The binder covered a surface of the microsporidian coatomer subunit zeta that ran from a short stretch of strand, across a helical face rich in acidic residues, to a largely hydrophobic C-terminal tail.

Target sequence: MLEILDIDGLLILDTNYNRIYGRTYTSNSLELSTLKGIKEFPAVTKDHIVLQKVLNDTIVVFYGSKEANEVFLNHMLNVFCSALAQLFKGEVSLQLVDEKYDYMVLMIEYFVYEGMFRAENAEDVVAKVPKRNFEDLKGMPIPKGFSSIFKKVKIFK

The starting design was a three-helix minibinder of 67 residues: SLTIKERLKIRMERYFDEVKDAVVKAAKEDGKSEDEIEDFLKQLRKFVIKGFFSNHFDIYARILRDE

All structures and binding changes described here were computed, not observed. Each trial applied its substitutions to the working design, the best found up to that point.

## Trial 1: I63V, D66N

In the binder's third helix, I63 lay against target V105 and E109, and D66 formed a salt bridge with target R23. With these substitutions, interaction was predicted to be favoured, and both entered the working design. V63 kept its neighbours and added target Y21, while N66 hydrogen-bonded to R23. A charge pair was apparently unnecessary here, though either change could explain the gain.

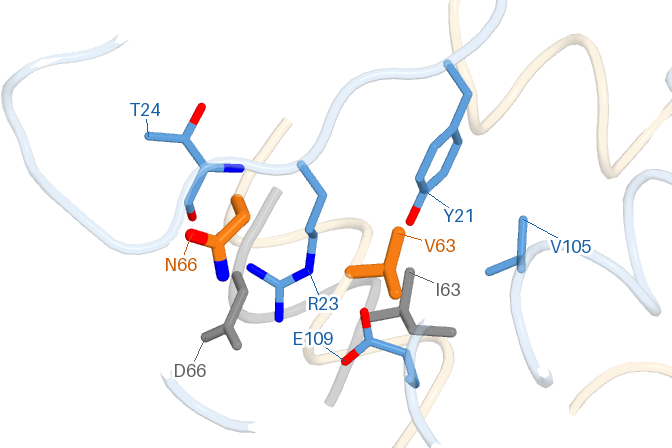
I63V and D66N beside target Y21, R23, V105 and E109, with old side chains gray, new ones orange and target residues blue. Dashes in these pictures mark polar contacts in a single prediction; the discussion ignores those that don't recur across predictions.

## Trial 2: L8F, K32R, Q43L, N55H

L8, in the first helix, rested on target Y101 and D102, and loop residue K32 on target F146 and I149. Q43 and N55 only grazed the target. The predicted binding outlook was strongly negative. R32 and H55 hydrogen-bonded to target G145 and D136, and L43 met target P143. However, the binder shifted, F8 traded Y101 for target L106, and the first helix lost contacts with target R19, I20 and Y21. The larger ring may have displaced it.

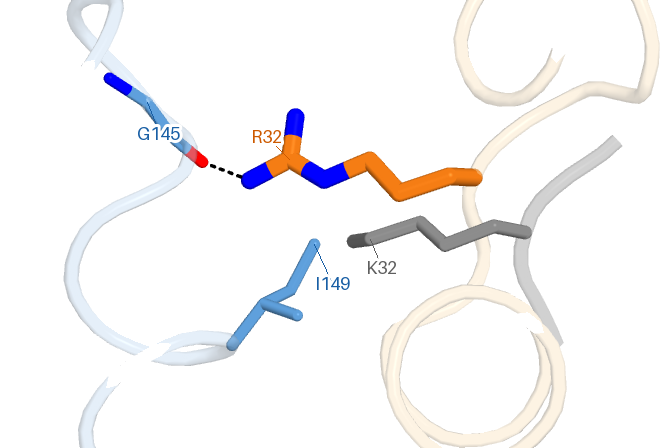
K32R near target G145 and I149, with the old binder laid onto the new pose.

## Trial 3: I4F, L8K

One turn apart, I4 touched target Y21 and L8 touched target Y101 and D102. The changes were predicted to make the binder bind much worse. No reliable placement emerged, so the cause was uncertain, but added bulk and charge may have suited this aromatic patch poorly.

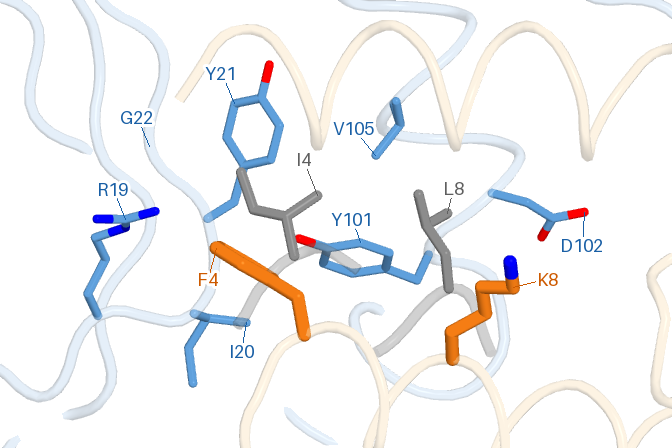
I4F and L8K with target Y21, Y101 and D102.

## Trial 4: R11V, I59M

R11, in the first helix, made a salt bridge with target D102 and a hydrogen bond to the target's E99 backbone. I59, in the third, sat on target L106, E109 and Y110. Predicted interaction was essentially unaffected, and the working design stayed. M59 kept the same partners, whereas V11 merely touched D102. Unless the changes offset each other, arginine's polar contacts contributed little overall.

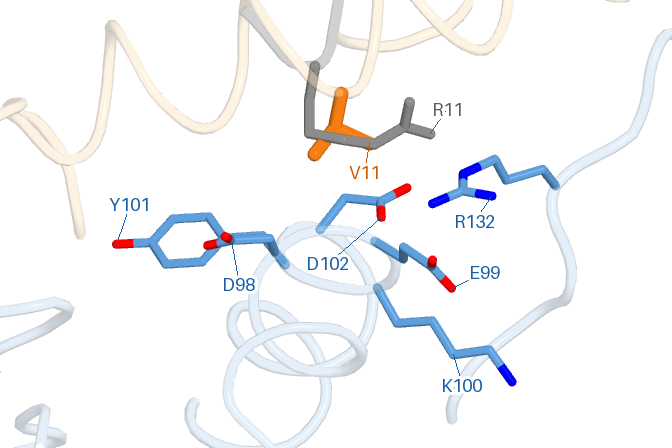
R11V near target E99, Y101 and D102.

## Trial 5: R7W, K32N, L44V, Y60R

R7 bonded to the target's I20 backbone and paired with target D98. K32 and L44 touched the tail, while Y60 lay on target V105 and L106 and hydrogen-bonded to target D102 and R132. The computed outlook was strongly negative. The variant could not be positioned with confidence, leaving the cause open, although losing the well-connected R7 and Y60 side chains was plausibly costly.

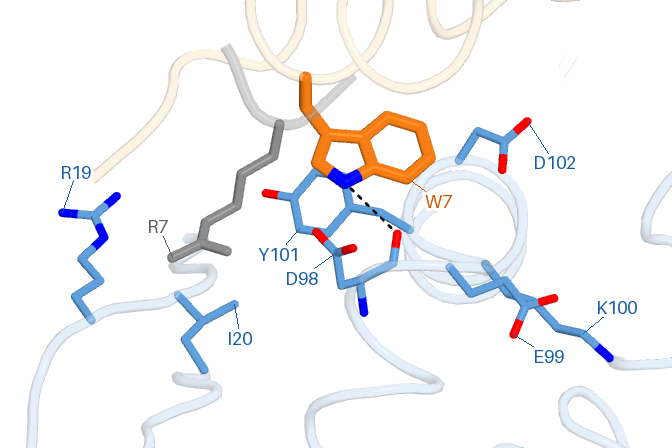
R7W with target I20, D98 and Y101.

## Trial 6: R11Q, Q43W

R11 held target E99 and D102, while Q43, in the second helix, barely reached target M140, P141 and P143. The pair was predicted to make the binder bind much better, and both were carried forward. W43 nestled among target L137, M140, P141, I142, P143 and F150, and hydrogen-bonded to the P141 backbone. Q11 hydrogen-bonded to E99 and D102 without needing a charge. Tryptophan's broad surface and ring NH probably suited this underused hydrophobic site, though its effect was not isolated.

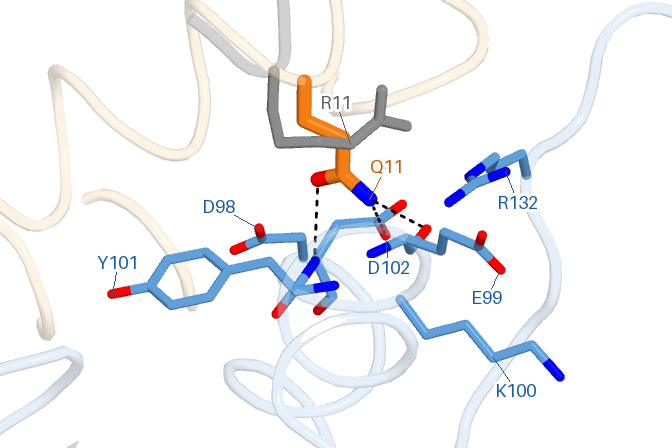
R11Q beside target E99, Y101 and D102.

## Trial 7: A27I, F47Y, F52Q, Y60L

F47, in the second helix, contacted target F134, L137, M140, F150 and F156, and F52 contacted target D102, R132 and F134. Y60 covered target V105 and L106, while A27 skimmed the tail. Interaction was predicted to be strongly disfavoured. I27 reached target F146 and I149, and L60 kept its partners, but Y47 retained only M140 and Q52 had no lasting contact. Polar groups probably fitted badly where the phenylalanines had been.

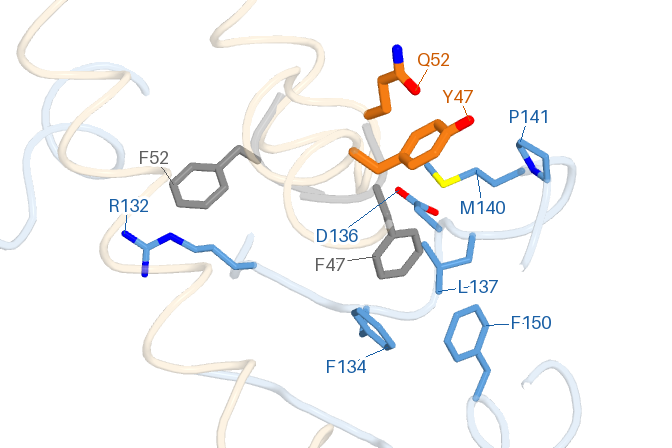
F47Y and F52Q near target R132, F134, L137, M140 and F150.

## Trial 8: E36R, F52G, R62I, N66E

E36 touched target F146, and F52 lay between the target's helical face and tail. In the third helix, R62 paired with target E109 and N66 bonded to target R23. The modelled outlook was strongly negative. R36 gained a bond to the target's K144 backbone, but G52 hardly touched anything, I62 could form no salt bridge, and E66 failed to engage R23. Removing the F52 ring was one likely cost among several.

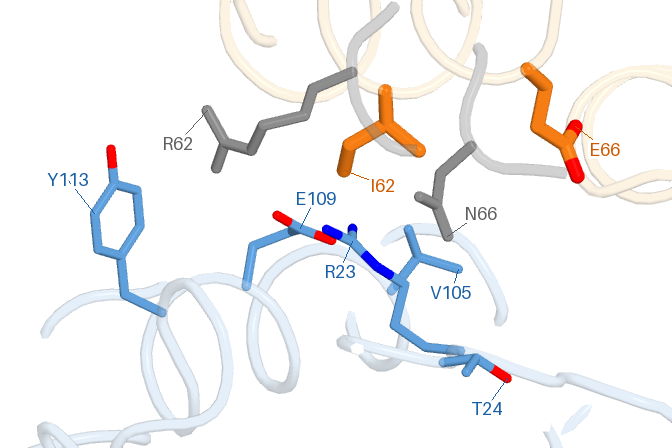
R62I and N66E near target R23, V105, E109 and Y113.

## Trial 9: L8Q, R14Y

In the first helix, L8 lay on target Y101 and D102, and R14 brushed target D98. The substitutions were predicted to weaken binding greatly. Y14 hydrogen-bonded to D98, yet Q8 lost steady contact, I4 left target Y21, and R7 lost its bond to target I20. This suggested that leucine's nonpolar packing helped seat the helix.

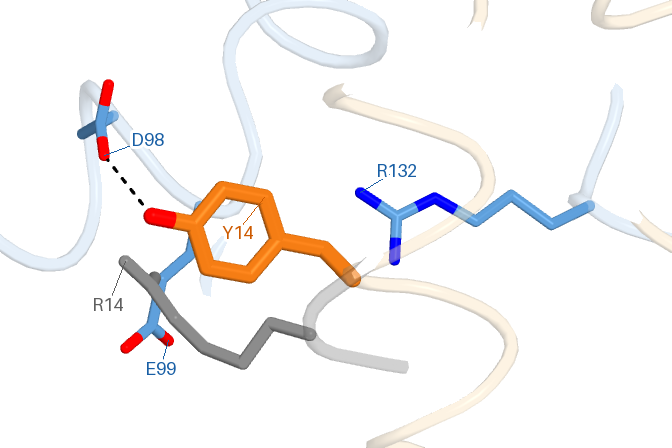
R14Y beside target D98 and E99.

## Trial 10: L8F, H56L

L8 again started against target Y101 and D102, and H56, in the loop before the third helix, against target L106 and P130. Interaction in this variant was computed to be strongly disfavoured. F8 kept its partners and added target V105, but L56 made no stable contact, and I59 and Y60 lost some of their packing. Either substitution could have unsettled the third helix.

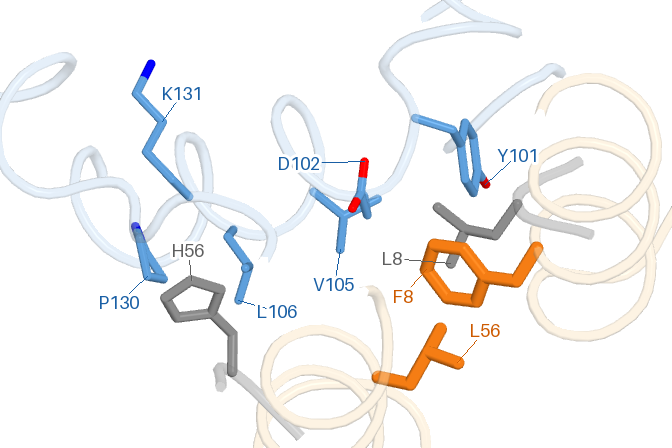
L8F and H56L near target Y101, D102, V105, L106 and P130.

## Trial 11: L8I, K32S, N55S, R62Y

Besides L8 on target Y101 and D102, these replaced K32, which bonded to target G145, N55, which grazed target N133, and R62, which paired with target E109. The predicted outlook was strongly negative. I8 kept only Y101, the serines made little or no contact, and Y62 only skimmed the surface. The loss probably reflected thinner contact at several sites, including the missing salt bridge.

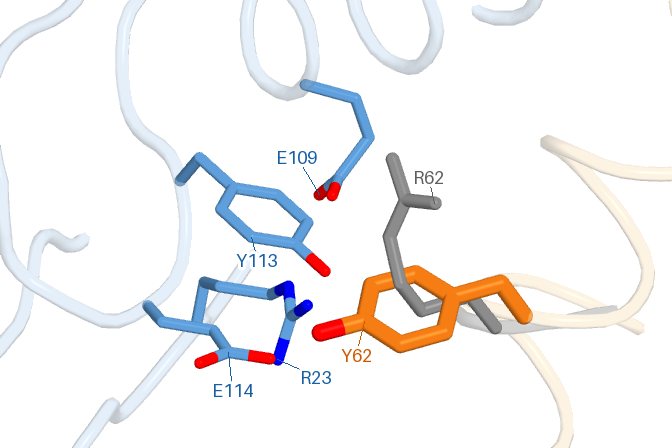
R62Y near target R23, E109, Y113 and E114.

## Trial 12: E36M, V48A

In the second helix, E36 rested on target F146 and V48 lightly touched target F134. The pair was predicted to make binding much worse. M36 still met F146, while A48 lost its slight contact and neighbouring F47 lost target F150. These modest changes did not readily explain so large a drop.

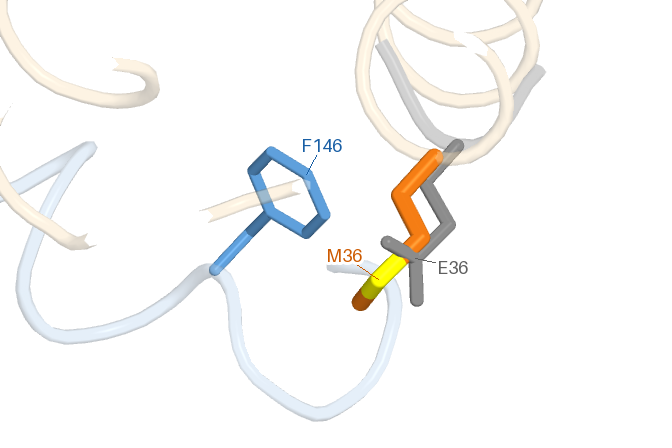
E36M beside target F146, with the old binder laid onto the new pose.

## Trial 13: Y15L, Y60F

Y15, in the first helix, touched target F134 and hydrogen-bonded to the target's I155 backbone. Y60 covered target V105 and L106. Interaction was predicted to be disfavoured. F60 kept its partners and added target D102, whereas L15 kept only F134, which F52 no longer touched. Losing aromatic bulk at position 15 may have loosened this cluster.

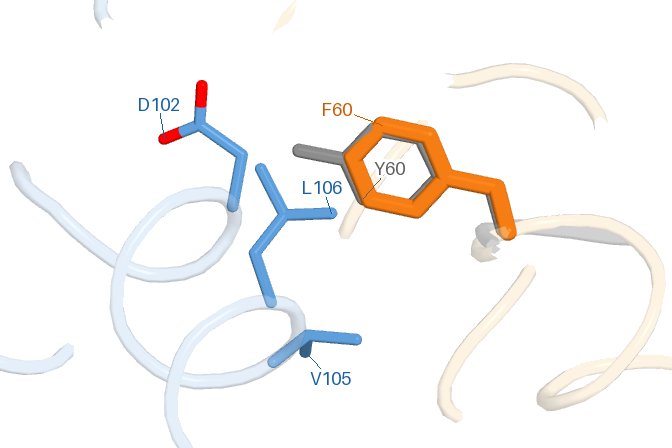
Y60F against target D102, V105 and L106.

## Trial 14: A22E, D30E, H56R, L64Y

In the first helix, A22 and D30 touched target V153 and I149, respectively. H56 met target L106 and P130, and L64 had no regular partner. The predicted outlook was positive, and all four joined the working design. The longer E30 reached target S148 and formed a salt bridge with target K152. R56 paired with target D102 and bonded to the P130 backbone, despite the nearby positive charge of target R132. E22 still touched V153, and Y64 remained unengaged. The new charge pairs offered the likeliest explanation, though neither was tested alone.

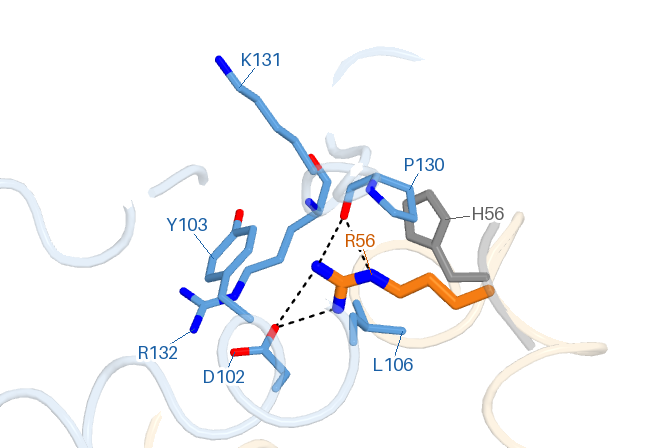
H56R among target D102, L106, P130 and R132.

## Trial 15: I4Y, F40I

I4 lay on target Y21 and V105, and F40, in the second helix, on target P143 and F146. The changes were predicted to make the binder bind far worse. Both new residues added partners, target Y101 for Y4 and target F150 for I40. Yet L8 lost Y101, F47 lost F150, and W43 lost target L137, suggesting that the newcomers disturbed better-fitting neighbours.

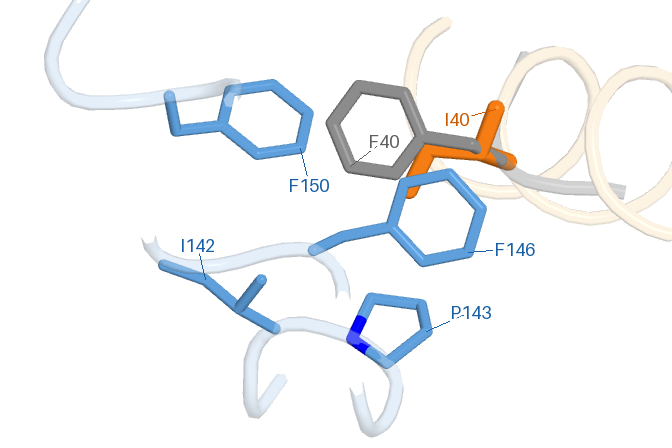
F40I beside target P143, F146 and F150.

## Trial 16: E18P, E22K

Midway along the first helix, E18 had no consistent target contact and E22 touched target V153. Predicted interaction was disfavoured. P18 and K22 left those contacts unchanged, so packing did not explain the result. Proline may have strained the helix, or lysine may have been unwelcome near the lysine-rich tail.

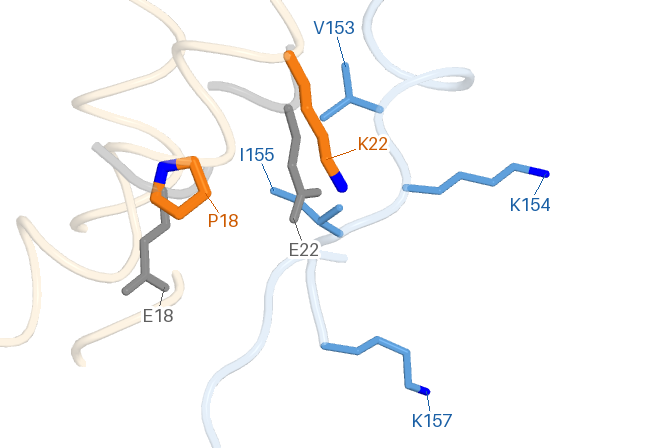
E22K and E18P near target V153, K154, I155 and K157.

## Trial 17: K46H, F52M

K46, in the second helix, grazed target M140, and F52 contacted target D102, R132 and F134. The computed outlook was negative. H46 remained marginal, M52 lost D102, and binder K50 lost its bonds to the backbone of target D136 and K138. Flexible methionine probably filled the site less well than a flat ring.

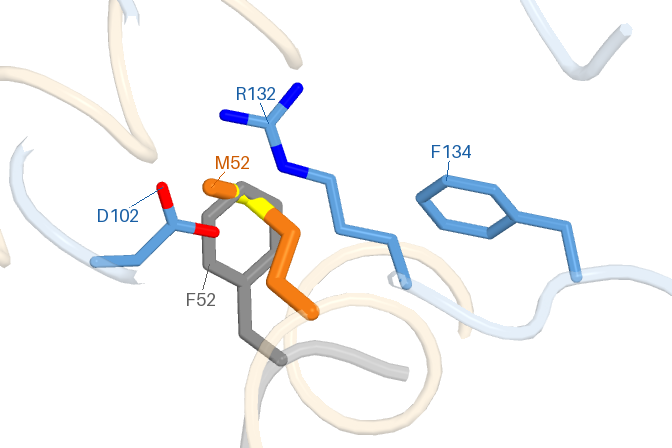
F52M with target D102, R132 and F134.

## Trial 18: E22W, I37W, K50Y, R56M

E22 touched target V153 and I37 grazed target F146, while K50 and R56 made salt bridges with target D136 and D102, plus backbone hydrogen bonds. The set was predicted to weaken binding greatly. W37 met F146 and Y50 met target L137, but W22 lost contact, M56 barely reached D102, and E30 separated from target K152. The added packing apparently could not replace the polar links.

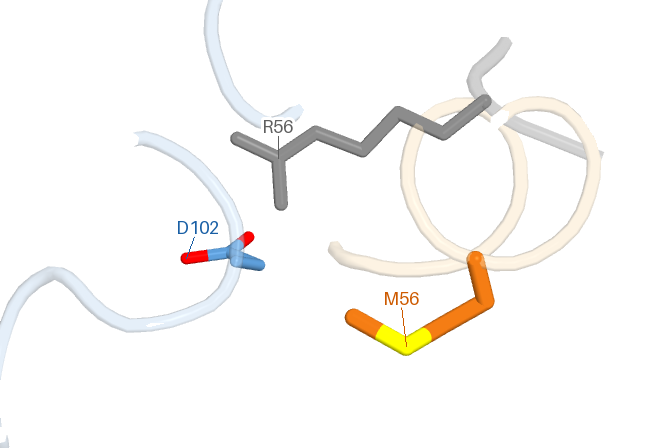
R56M near target D102, with the old binder laid onto the new pose.

## Trial 19: R14H, Y15F

R14 brushed target D98, while Y15 lay on target F134 and I155 and bonded to the tail's backbone. Interaction was predicted to be about unchanged, and neither substitution was kept. H14 made no steady contact, and F15 packed against target F134, I155 and F156. Together with the earlier leucine variant, this suggested that the ring mattered more than its hydroxyl.

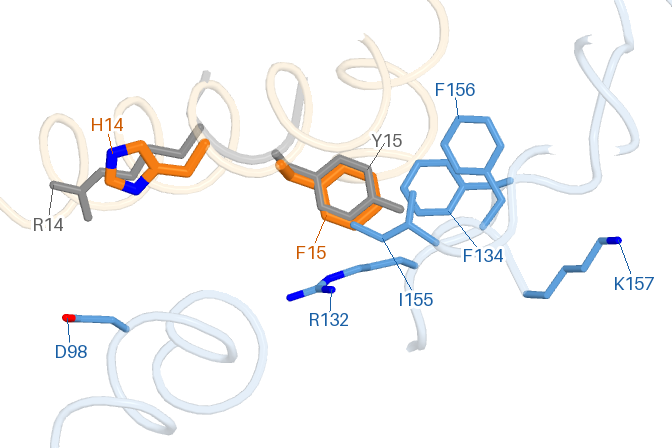
Y15F and R14H near target D98, F134, I155 and F156.

## What the predictions favoured

The best design came from trial 14 and carried R11Q, A22E, D30E, Q43W, H56R, I63V, L64Y and D66N. It was predicted to bind far better than the start, with a confidently modelled interface.

Final sequence: SLTIKERLKIQMERYFDEVKDEVVKAAKEEGKSEDEIEDFLKWLRKFVIKGFFSNRFDIYARVYRNE

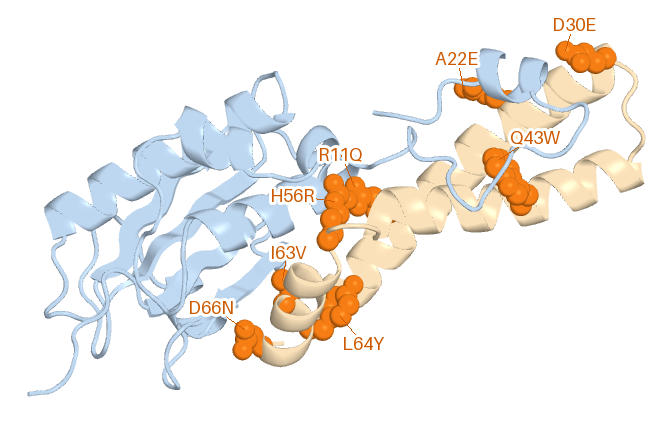
The final complex, with the target pale blue, the binder pale orange and side chains that differ from the start shown as orange spheres.

Because substitutions always came in groups, the preferences at single positions remained inferences. Against the target's hydrophobic tail, the predictions favoured an aromatic core in the binder: W43 in the site around target P141, supported by F40, F47, F52 and a ring at position 15. Near target Y21 and Y101, they favoured the aliphatic I4 and L8, with R7 bonding to the strand's backbone. Binder I59, Y60 and V63 covered the patch around target V105 and L106.

Around this packing, the predictions favoured long, complementary charges: binder E30 with target K152, K50 with D136, R56 with D102, and R62 with E109. Neutral amides served at binder positions 11 and 66. Changes to avoid included replacing L8 or F52, adding a ring at position 4, putting a hydroxyl on F47, placing proline in the first helix, and trading those salt bridges for hydrophobic side chains.